# Designing a minibinder against the mono-oxygenase ydhR

The target is the mono-oxygenase ydhR from Paracoccus.

Target sequence: MQMIAHYTIRDEATFRAAFDADAEDRGLNGLSLLQLWREEATSIWALFSVSDAKAARAYLDGGARVFDSQAGVTARSHHFVETA

Starting binder sequence: SRRVLKEDTVDARRAPWVPLGKGAYVFRVIRDDGKRSIEYAITIAADKTVTVISSKDDPDVDVKVAFDNEGDAYAAIRNRSRRRASFLVEKVD

The two are predicted to dock like this:
Amino acid sequence: MQMIAHYTIRDEATFRAAFDADAEDRGLNGLSLLQLWREEATSIWALFSVSDAKAARAYLDGGARVFDSQAGVTARSHHFVETA
Amino acid sequence: SRRVLKEDTVDARRAPWVPLGKGAYVFRVIRDDGKRSIEYAITIAADKTVTVISSKDDPDVDVKVAFDNEGDAYAAIRNRSRRRASFLVEKVD
């Protein structure tokens, strides 16, 4: 299982610093980064492998709000996906 | 005096986030079938000043506090070990 996330951000440098710092906390909630893309200066996409969907969903509904604050994320969406 | 707010477990290699209000708390993390206990004394002030003081160091377990965009506080109980731990959250009145 994988997850695709989109972030609307205020500033890429702030986002990247917080995103890199969040790697351990994300991993402890079942999310490991596979790819990070810049679509535009304020539009970032990420692909994660999901080792625990229940933990990842709980994190995204709660503690990920702390990450959003630290990273200057103004909008976030996510989609859990599987290989077709 | 301490009043129990929550008693639960943290699975191996997990870090659940717990919402907190302002005030003083003791988080107790219990490992190794009760043989190891770490207390975290936490204070969250009205001005968002946070203190976290642990009773001992543990390479695999800690508690951290941070805020969301709306100023709401959360504590992460991080268990890096390969074994489930228990935890207790007490409000200090």

All structures and outcomes here come from a structural model: they are plausible predictions that no experiment has checked.

## Strand 7 and the surrounding scaffold

The first variant combines p.Arg13Asn, p.Arg31Val and p.Tyr74Phe. In the starting binder, Arg13 grazes target Leu28, Arg31 has no lasting contact with the target, and Tyr74, on strand 7, hydrogen-bonds to target Arg65 and rests against target Val66. Predicted affinity rises, and this variant becomes the incumbent, the design to beat. Asn13 still grazes Leu28, and Val31 makes no contact. Phe74 gives up the hydrogen bond but lies against target Gly62 as well as Val66. Glycine leaves a helix surface open, which may suit a flat, nonpolar ring, although the three substitutions cannot be credited separately.

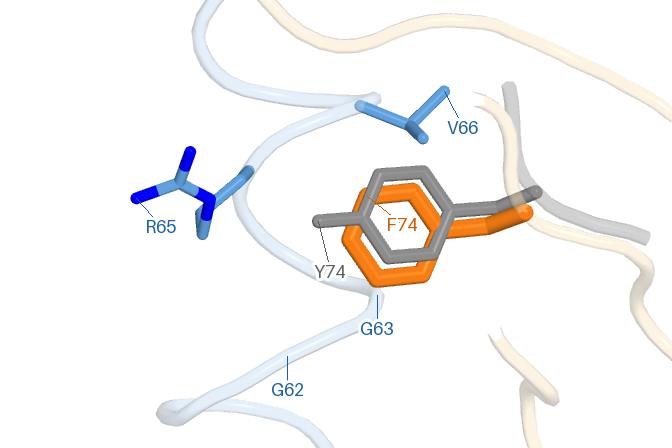
The site of p.Tyr74Phe with target Gly62, Gly63, Arg65 and Val66; in close-ups the old side chain is gray, the new one orange and the target's residues blue. Here and below, any dashes link polar atoms that lie close in one sampled model; the text counts only contacts that most of the models share.

Next come p.Arg2Asn and p.Lys6Ser on strand 1, with p.Asp33Asn in a loop. None of the old residues engages the target. Predicted affinity holds steady, so the incumbent stays. The replacements make no contact either, and these charges appear to matter little.

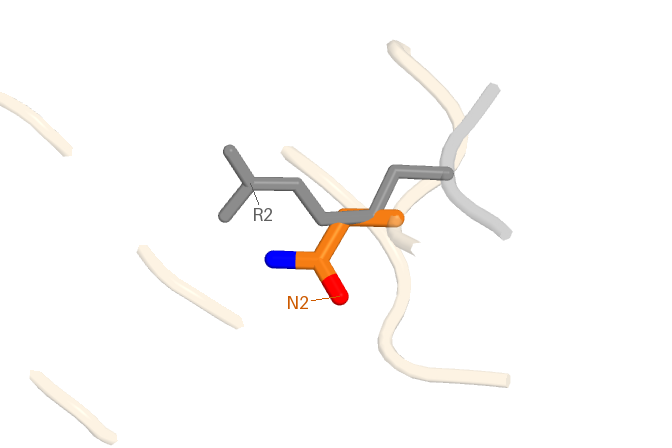
The site of p.Arg2Asn, with no target residue near enough to draw.

## The loop at binder residues 13 to 16

Binder Arg14 leans on target Asp52 and forms a salt bridge with it. With p.Arg14His, predicted affinity is essentially unchanged, and the incumbent keeps its arginine. His14 hydrogen-bonds to the same aspartate, suggesting that a polar partner can serve here without a full positive charge.

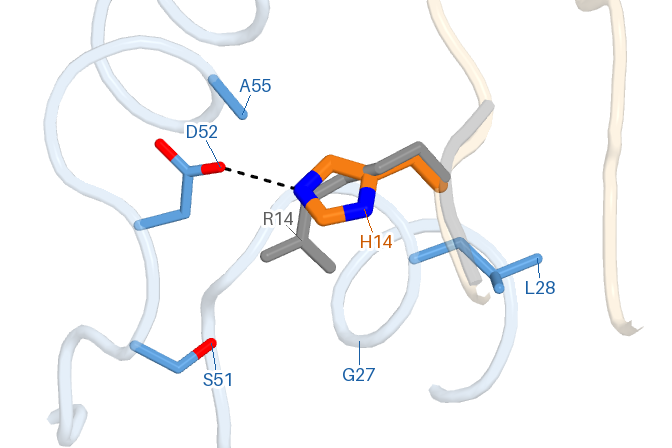
The substitution p.Arg14His among target Gly27, Leu28, Ser51, Asp52 and Ala55.

The substitution p.Pro16Val replaces a proline that only brushes target Asn29. Predicted affinity falls sharply, and the variant is dropped. The model can no longer place the binder with confidence. So faint a contact hardly explains this, but proline restricts the backbone and may hold its neighbors in position: binder Ala15, which binds the target through its backbone, and Trp17, which covers target Tyr59, Gly63 and Val66.

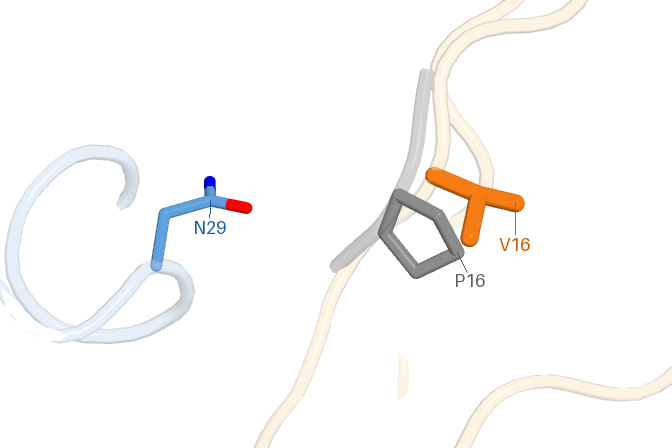
The substitution p.Pro16Val beside target Asn29.

Three adjacent residues change in p.Asn13Ala, p.Arg14Lys and p.Ala15His. In the incumbent, Asn13 skims target Leu28 and Arg14 pairs with target Asp52. Ala15 nestles against Leu28, makes a backbone-to-backbone hydrogen bond with it, and uses its backbone to bond to target Asn29 too. The result is a large fall in predicted affinity, and the incumbent stands. No reliable binding arrangement emerges. Position 15 is a reasonable suspect, since backbone bonds require a close approach that histidine could obstruct, but it is not tested alone.

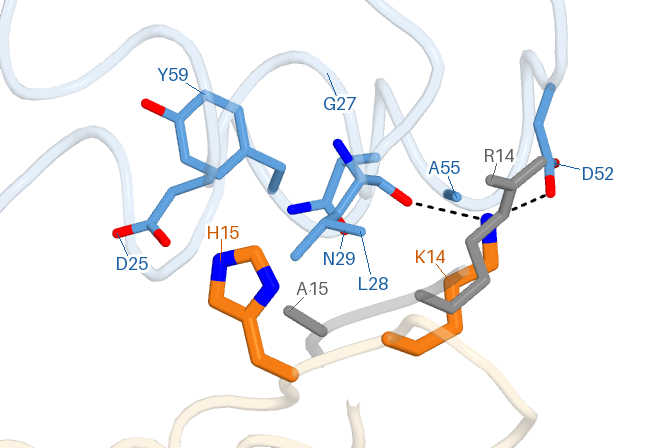
The substitutions p.Arg14Lys and p.Ala15His near target Asp25, Gly27, Leu28, Asn29, Asp52, Ala55 and Tyr59.

## The framework and the rim of the interface

Binder Tyr25, on strand 3, has no persistent contact with the target. The variant p.Tyr25Gly removes its side chain. Predicted affinity rises, making this the new incumbent. Gly25 does not touch the target either, but binder Arg80, already paired with target Glu24, now also reaches target Leu28. The effect is presumably indirect, perhaps a small shift in how the binder sits.

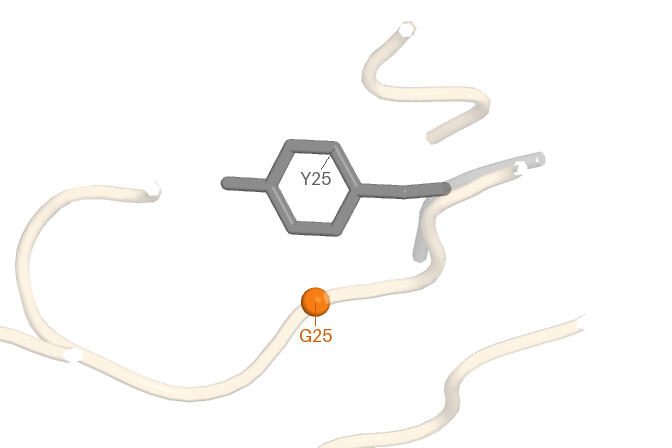
The site of p.Tyr25Gly, with the old binder laid onto the new pose and no target residue near enough to draw.

On strand 6, p.Asp62Ser changes another binder residue that is out of contact. Predicted affinity stays level, and the substitution is not kept. Ser62 remains unengaged, while binder Arg78 gains a salt bridge to target Glu24 and loses touch with Leu28. The two changes may offset each other.

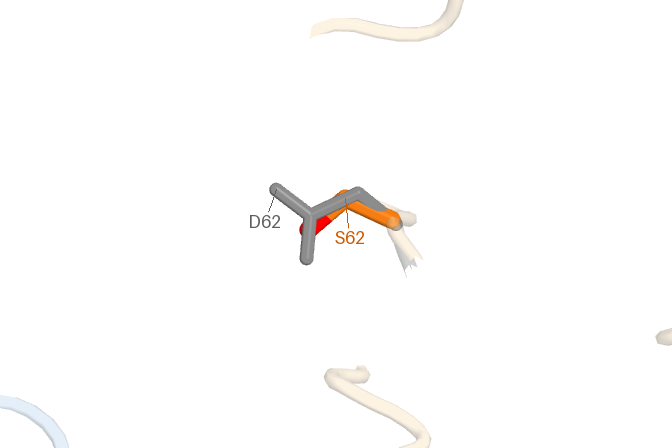
The site of p.Asp62Ser, with no target residue within drawing range.

The next variant carries p.Ala15Leu, p.Ala66Leu and p.Arg80His. Binder Ala15 holds target Leu28 and Asn29, binder Ala66 sits against target Val66, and binder Arg80 meets target Glu24 and Leu28. Predicted affinity falls steeply, leaving the incumbent in place. The model finds no convincing complex. Leucine may be too large where an alanine already touches the target, and histidine is a shorter, mostly neutral partner for Glu24; any of the three could be responsible.

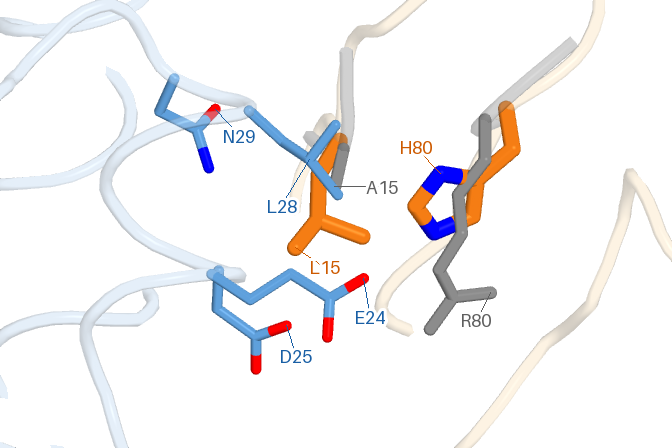
The substitutions p.Ala15Leu and p.Arg80His with target Glu24, Asp25, Leu28 and Asn29.

Now consider p.Glu70Asn with p.Phe87Tyr. Binder Glu70 forms a salt bridge with target Arg65 in the starting design, but in the incumbent neither this loop residue nor Phe87, on strand 8, keeps a contact. Predicted affinity rises, and both substitutions are carried forward. Neither Asn70 nor Tyr87 engages the target, so the contacts leave the gain unexplained.

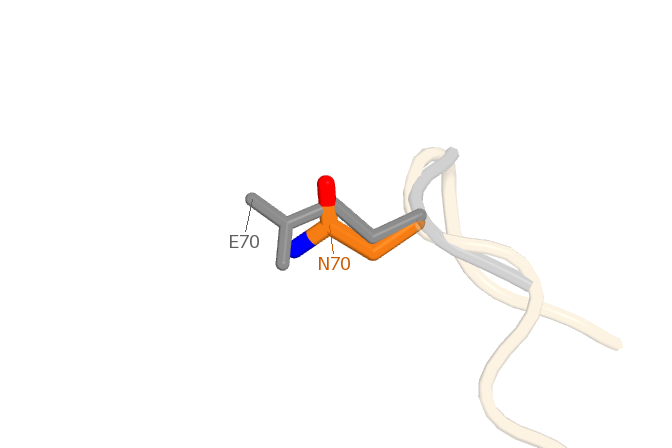
The site of p.Glu70Asn, with no target residue close enough to show.

The substitution p.Ile44Val trims a methyl group from a strand 4 residue that does not engage the target. There is no appreciable change in predicted affinity, and Ile44 is retained. Val44 makes no contact either, as expected of a conservative change outside the interface.

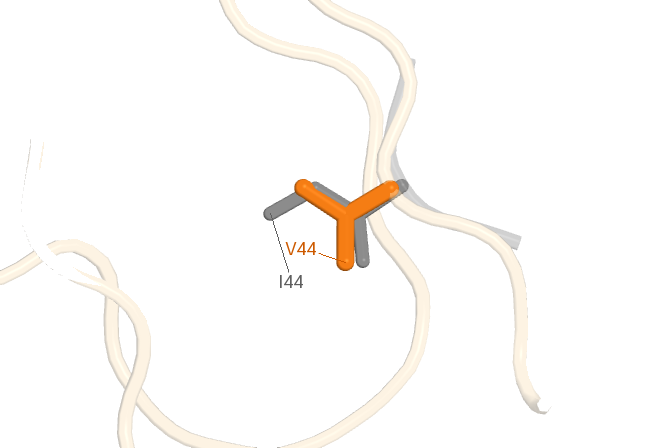
The site of p.Ile44Val, with no target residue near enough to draw.

## Strands 6 and 7 and their neighbors

One variant joins p.Asn69His, p.Phe74Tyr and p.Arg78Pro. Binder Asn69 touches and hydrogen-bonds to target Ser69. Phe74 by now spans target Gly62, Gly63, Arg65 and Val66, while Arg78 forms a salt bridge with target Asp25 and lies along Leu28. Predicted affinity falls a long way, and the variant is set aside. Its position on the target is uncertain. Tyr74 is compatible with the starting complex, so suspicion rests more on the other two. Proline in particular lacks the backbone NH that strand pairing uses, and cannot replace the salt bridge.

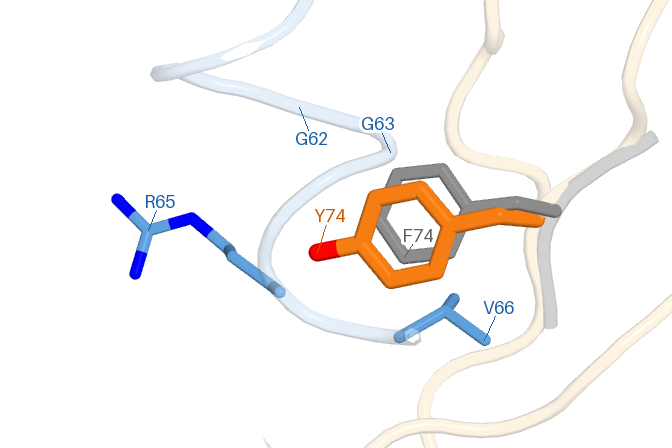
The substitution p.Phe74Tyr facing target Gly62, Gly63, Arg65 and Val66.

The following variant brings p.Asn13Asp, p.Asp68Glu and p.Arg78Tyr. Beforehand, binder Asn13 grazes target Leu28, Asp68 lies against target Arg65 in a salt bridge, and Arg78 contacts target Asp25 and Leu28. Predicted affinity rises, and this becomes the incumbent.

Asp13 remains marginal. Glu68, one carbon longer than aspartate, keeps the salt bridge and also reaches target Val66. Tyr78 hydrogen-bonds to Asp25 and lies against both Asp25 and Leu28. Elsewhere, binder Lys64 loses its salt bridge to Asp25, Phe74 leaves Arg65, and Asn69 now bonds to target Ser69 through its backbone. Side chains that combine a polar bond with broader packing may account for the gain, though none is isolated.

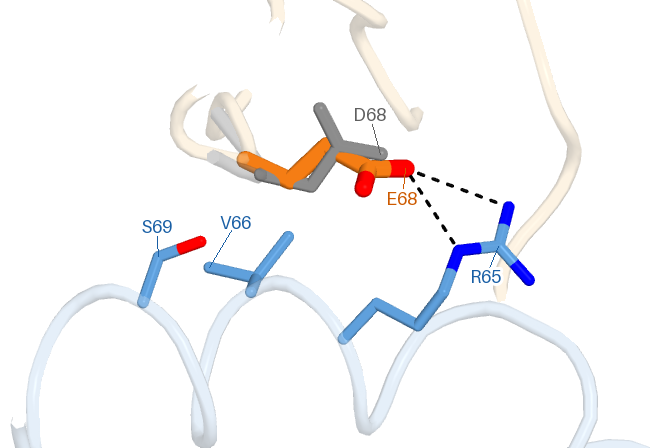
The substitution p.Asp68Glu with target Arg65, Val66 and Ser69.

Next, p.Asp13Asn accompanies p.Glu68Leu and p.Phe74His. Binder Asp13 brushes target Leu28, Glu68 engages target Arg65 and Val66, and Phe74 covers target Gly62, Gly63 and Val66. A large fall in predicted affinity follows, and the incumbent remains. Asn13 still brushes Leu28. Leu68 touches Arg65 and Val66 but cannot form a salt bridge, His74 only grazes Val66, and binder Trp17 loses a contact it has acquired with target Asp25. Both the missing charge pair and the smaller, more polar ring probably contribute.

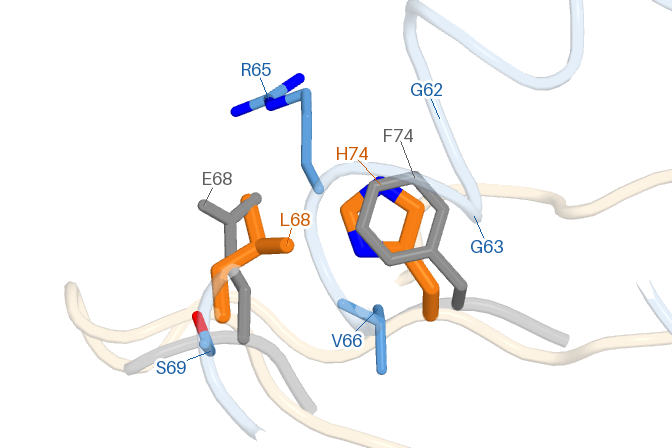
The substitutions p.Glu68Leu and p.Phe74His with target Gly62, Gly63, Arg65, Val66 and Ser69.

Another variant pairs p.Asp13Asn with p.Tyr78Arg and p.Arg83Ser. Binder Asp13 skims target Leu28, Tyr78 holds target Asp25 and Leu28, and Arg83 is a loop residue without a steady partner. Predicted affinity comes out about the same, so nothing is adopted. Asn13 stays peripheral and Ser83 unengaged. Arg78 bridges to Asp25 and lies along Leu28, and binder Lys64 recovers its own bridge to Asp25. Arginine and tyrosine thus seem comparable at position 78, which points indirectly to Glu68 as the source of the earlier gain.

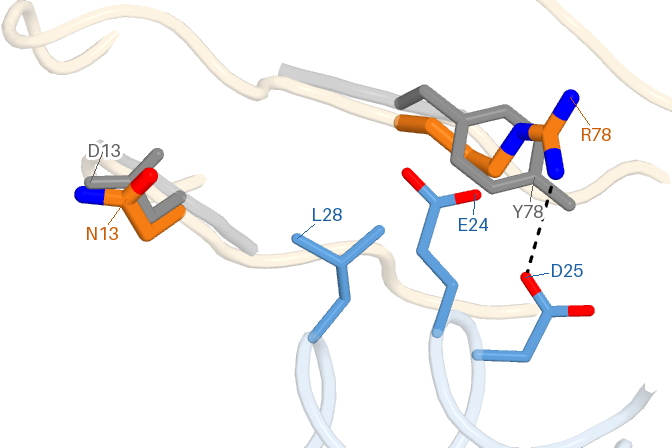
The substitutions p.Tyr78Arg and p.Asp13Asn near target Glu24, Asp25 and Leu28.

On its own, p.Glu68Lys reverses the charge of the binder residue that pairs with target Arg65 and touches Val66. Predicted affinity falls, and Glu68 stays. Lys68 contacts target Arg65, Val66 and Ser69, and binder Asn69 gains a hydrogen bond to the Ser69 backbone. However, the salt bridge is gone, binder Ala66 leaves target Val66, and Phe74 loses both glycines. A positive charge beside Arg65 probably unsettles the neighboring packing.

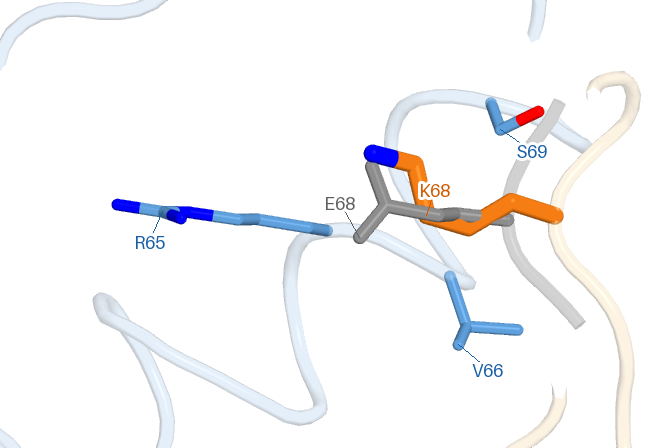
The substitution p.Glu68Lys with target Arg65, Val66 and Ser69.

The combination p.Ala15Asp, p.Trp17Arg and p.Arg80Tyr alters three contact points. Binder Ala15 holds target Leu28 and Asn29; Trp17, on strand 2, spreads across target Asp25, Tyr59, Gly63 and Val66; and Arg80 pairs with target Glu24. Predicted affinity falls heavily, and none of the three is kept. The model yields no trustworthy docking. Placing charges on largely nonpolar surfaces while removing a salt bridge could well explain this, but the individual costs are unknown.

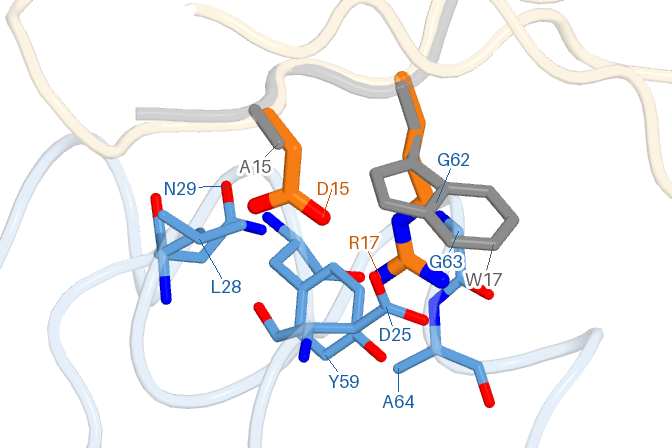
The substitutions p.Trp17Arg and p.Ala15Asp, with the variant laid onto the earlier design's pose, near target Asp25, Leu28, Asn29, Tyr59, Gly62, Gly63 and Ala64.

In p.Glu68Trp with p.Phe74Leu, the binder exchanges the glutamate that engages target Arg65 and Val66 and the ring that covers target Gly62, Gly63 and Val66. Here predicted affinity falls markedly, and the incumbent is unchanged. Trp68 touches only Arg65, without a salt bridge, Leu74 reaches only Gly62, and binder Trp17 loses target Asp25. Hydrophobicity alone seems insufficient: charge probably matters at 68, and a broad, flat shape at 74.

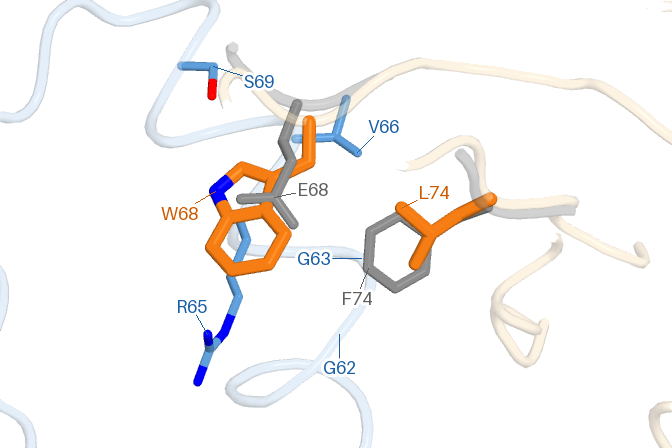
The substitutions p.Phe74Leu and p.Glu68Trp with target Gly62, Gly63, Arg65, Val66 and Ser69.

## The interface as a whole

The best design is the incumbent established by p.Asn13Asp, p.Asp68Glu and p.Arg78Tyr. Relative to the start, it carries p.Arg13Asp, p.Tyr25Gly, p.Arg31Val, p.Asp68Glu, p.Glu70Asn, p.Tyr74Phe, p.Arg78Tyr and p.Phe87Tyr. Its predicted affinity is far higher, and its interface is modelled with confidence.

Final binder sequence: SRRVLKEDTVDADRAPWVPLGKGAGVFRVIVDDGKRSIEYAITIAADKTVTVISSKDDPDVDVKVAFENNGDAFAAIYNRSRRRASYLVEKVD

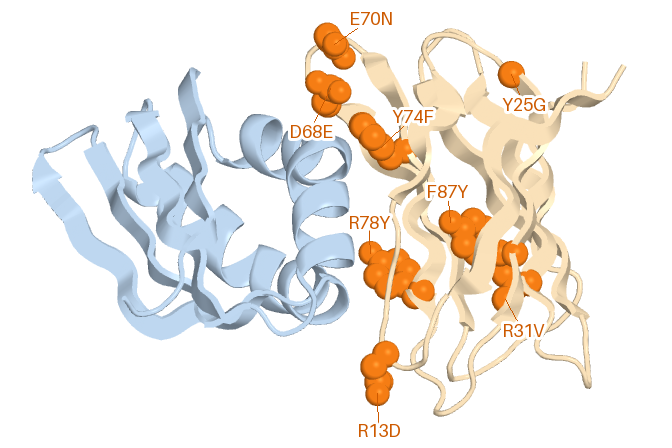
The whole final complex, with the target in pale blue, the binder in pale orange and side chains that differ from the start as orange spheres.

The predictions favor broad aromatic side chains over the target helix bearing Gly62, Gly63 and Val66: tryptophan at binder position 17 and phenylalanine at 74, with a small alanine at 66. They favor an acid at binder position 68, probably best as glutamate, to pair with target Arg65, and retain Asn69 against target Ser69.

Around target Leu28 and Asn29, they favor alanine at binder position 15, followed by Pro16. The target's acidic residues take polar or positive partners: arginine or histidine at 14 for Asp52, tyrosine or arginine at 78 for Asp25, and arginine at 80 for Glu24. Away from the contacts, glycine at binder position 25 helps for reasons that remain unclear.

The clearest things to avoid, by these predictions, are valine in place of Pro16 and a positive charge at 68. Larger residues at 15, arginine at 17, hydrophobic residues at 68, histidine or leucine at 74 and proline at 78 also look unfavorable, although each appears only alongside other substitutions.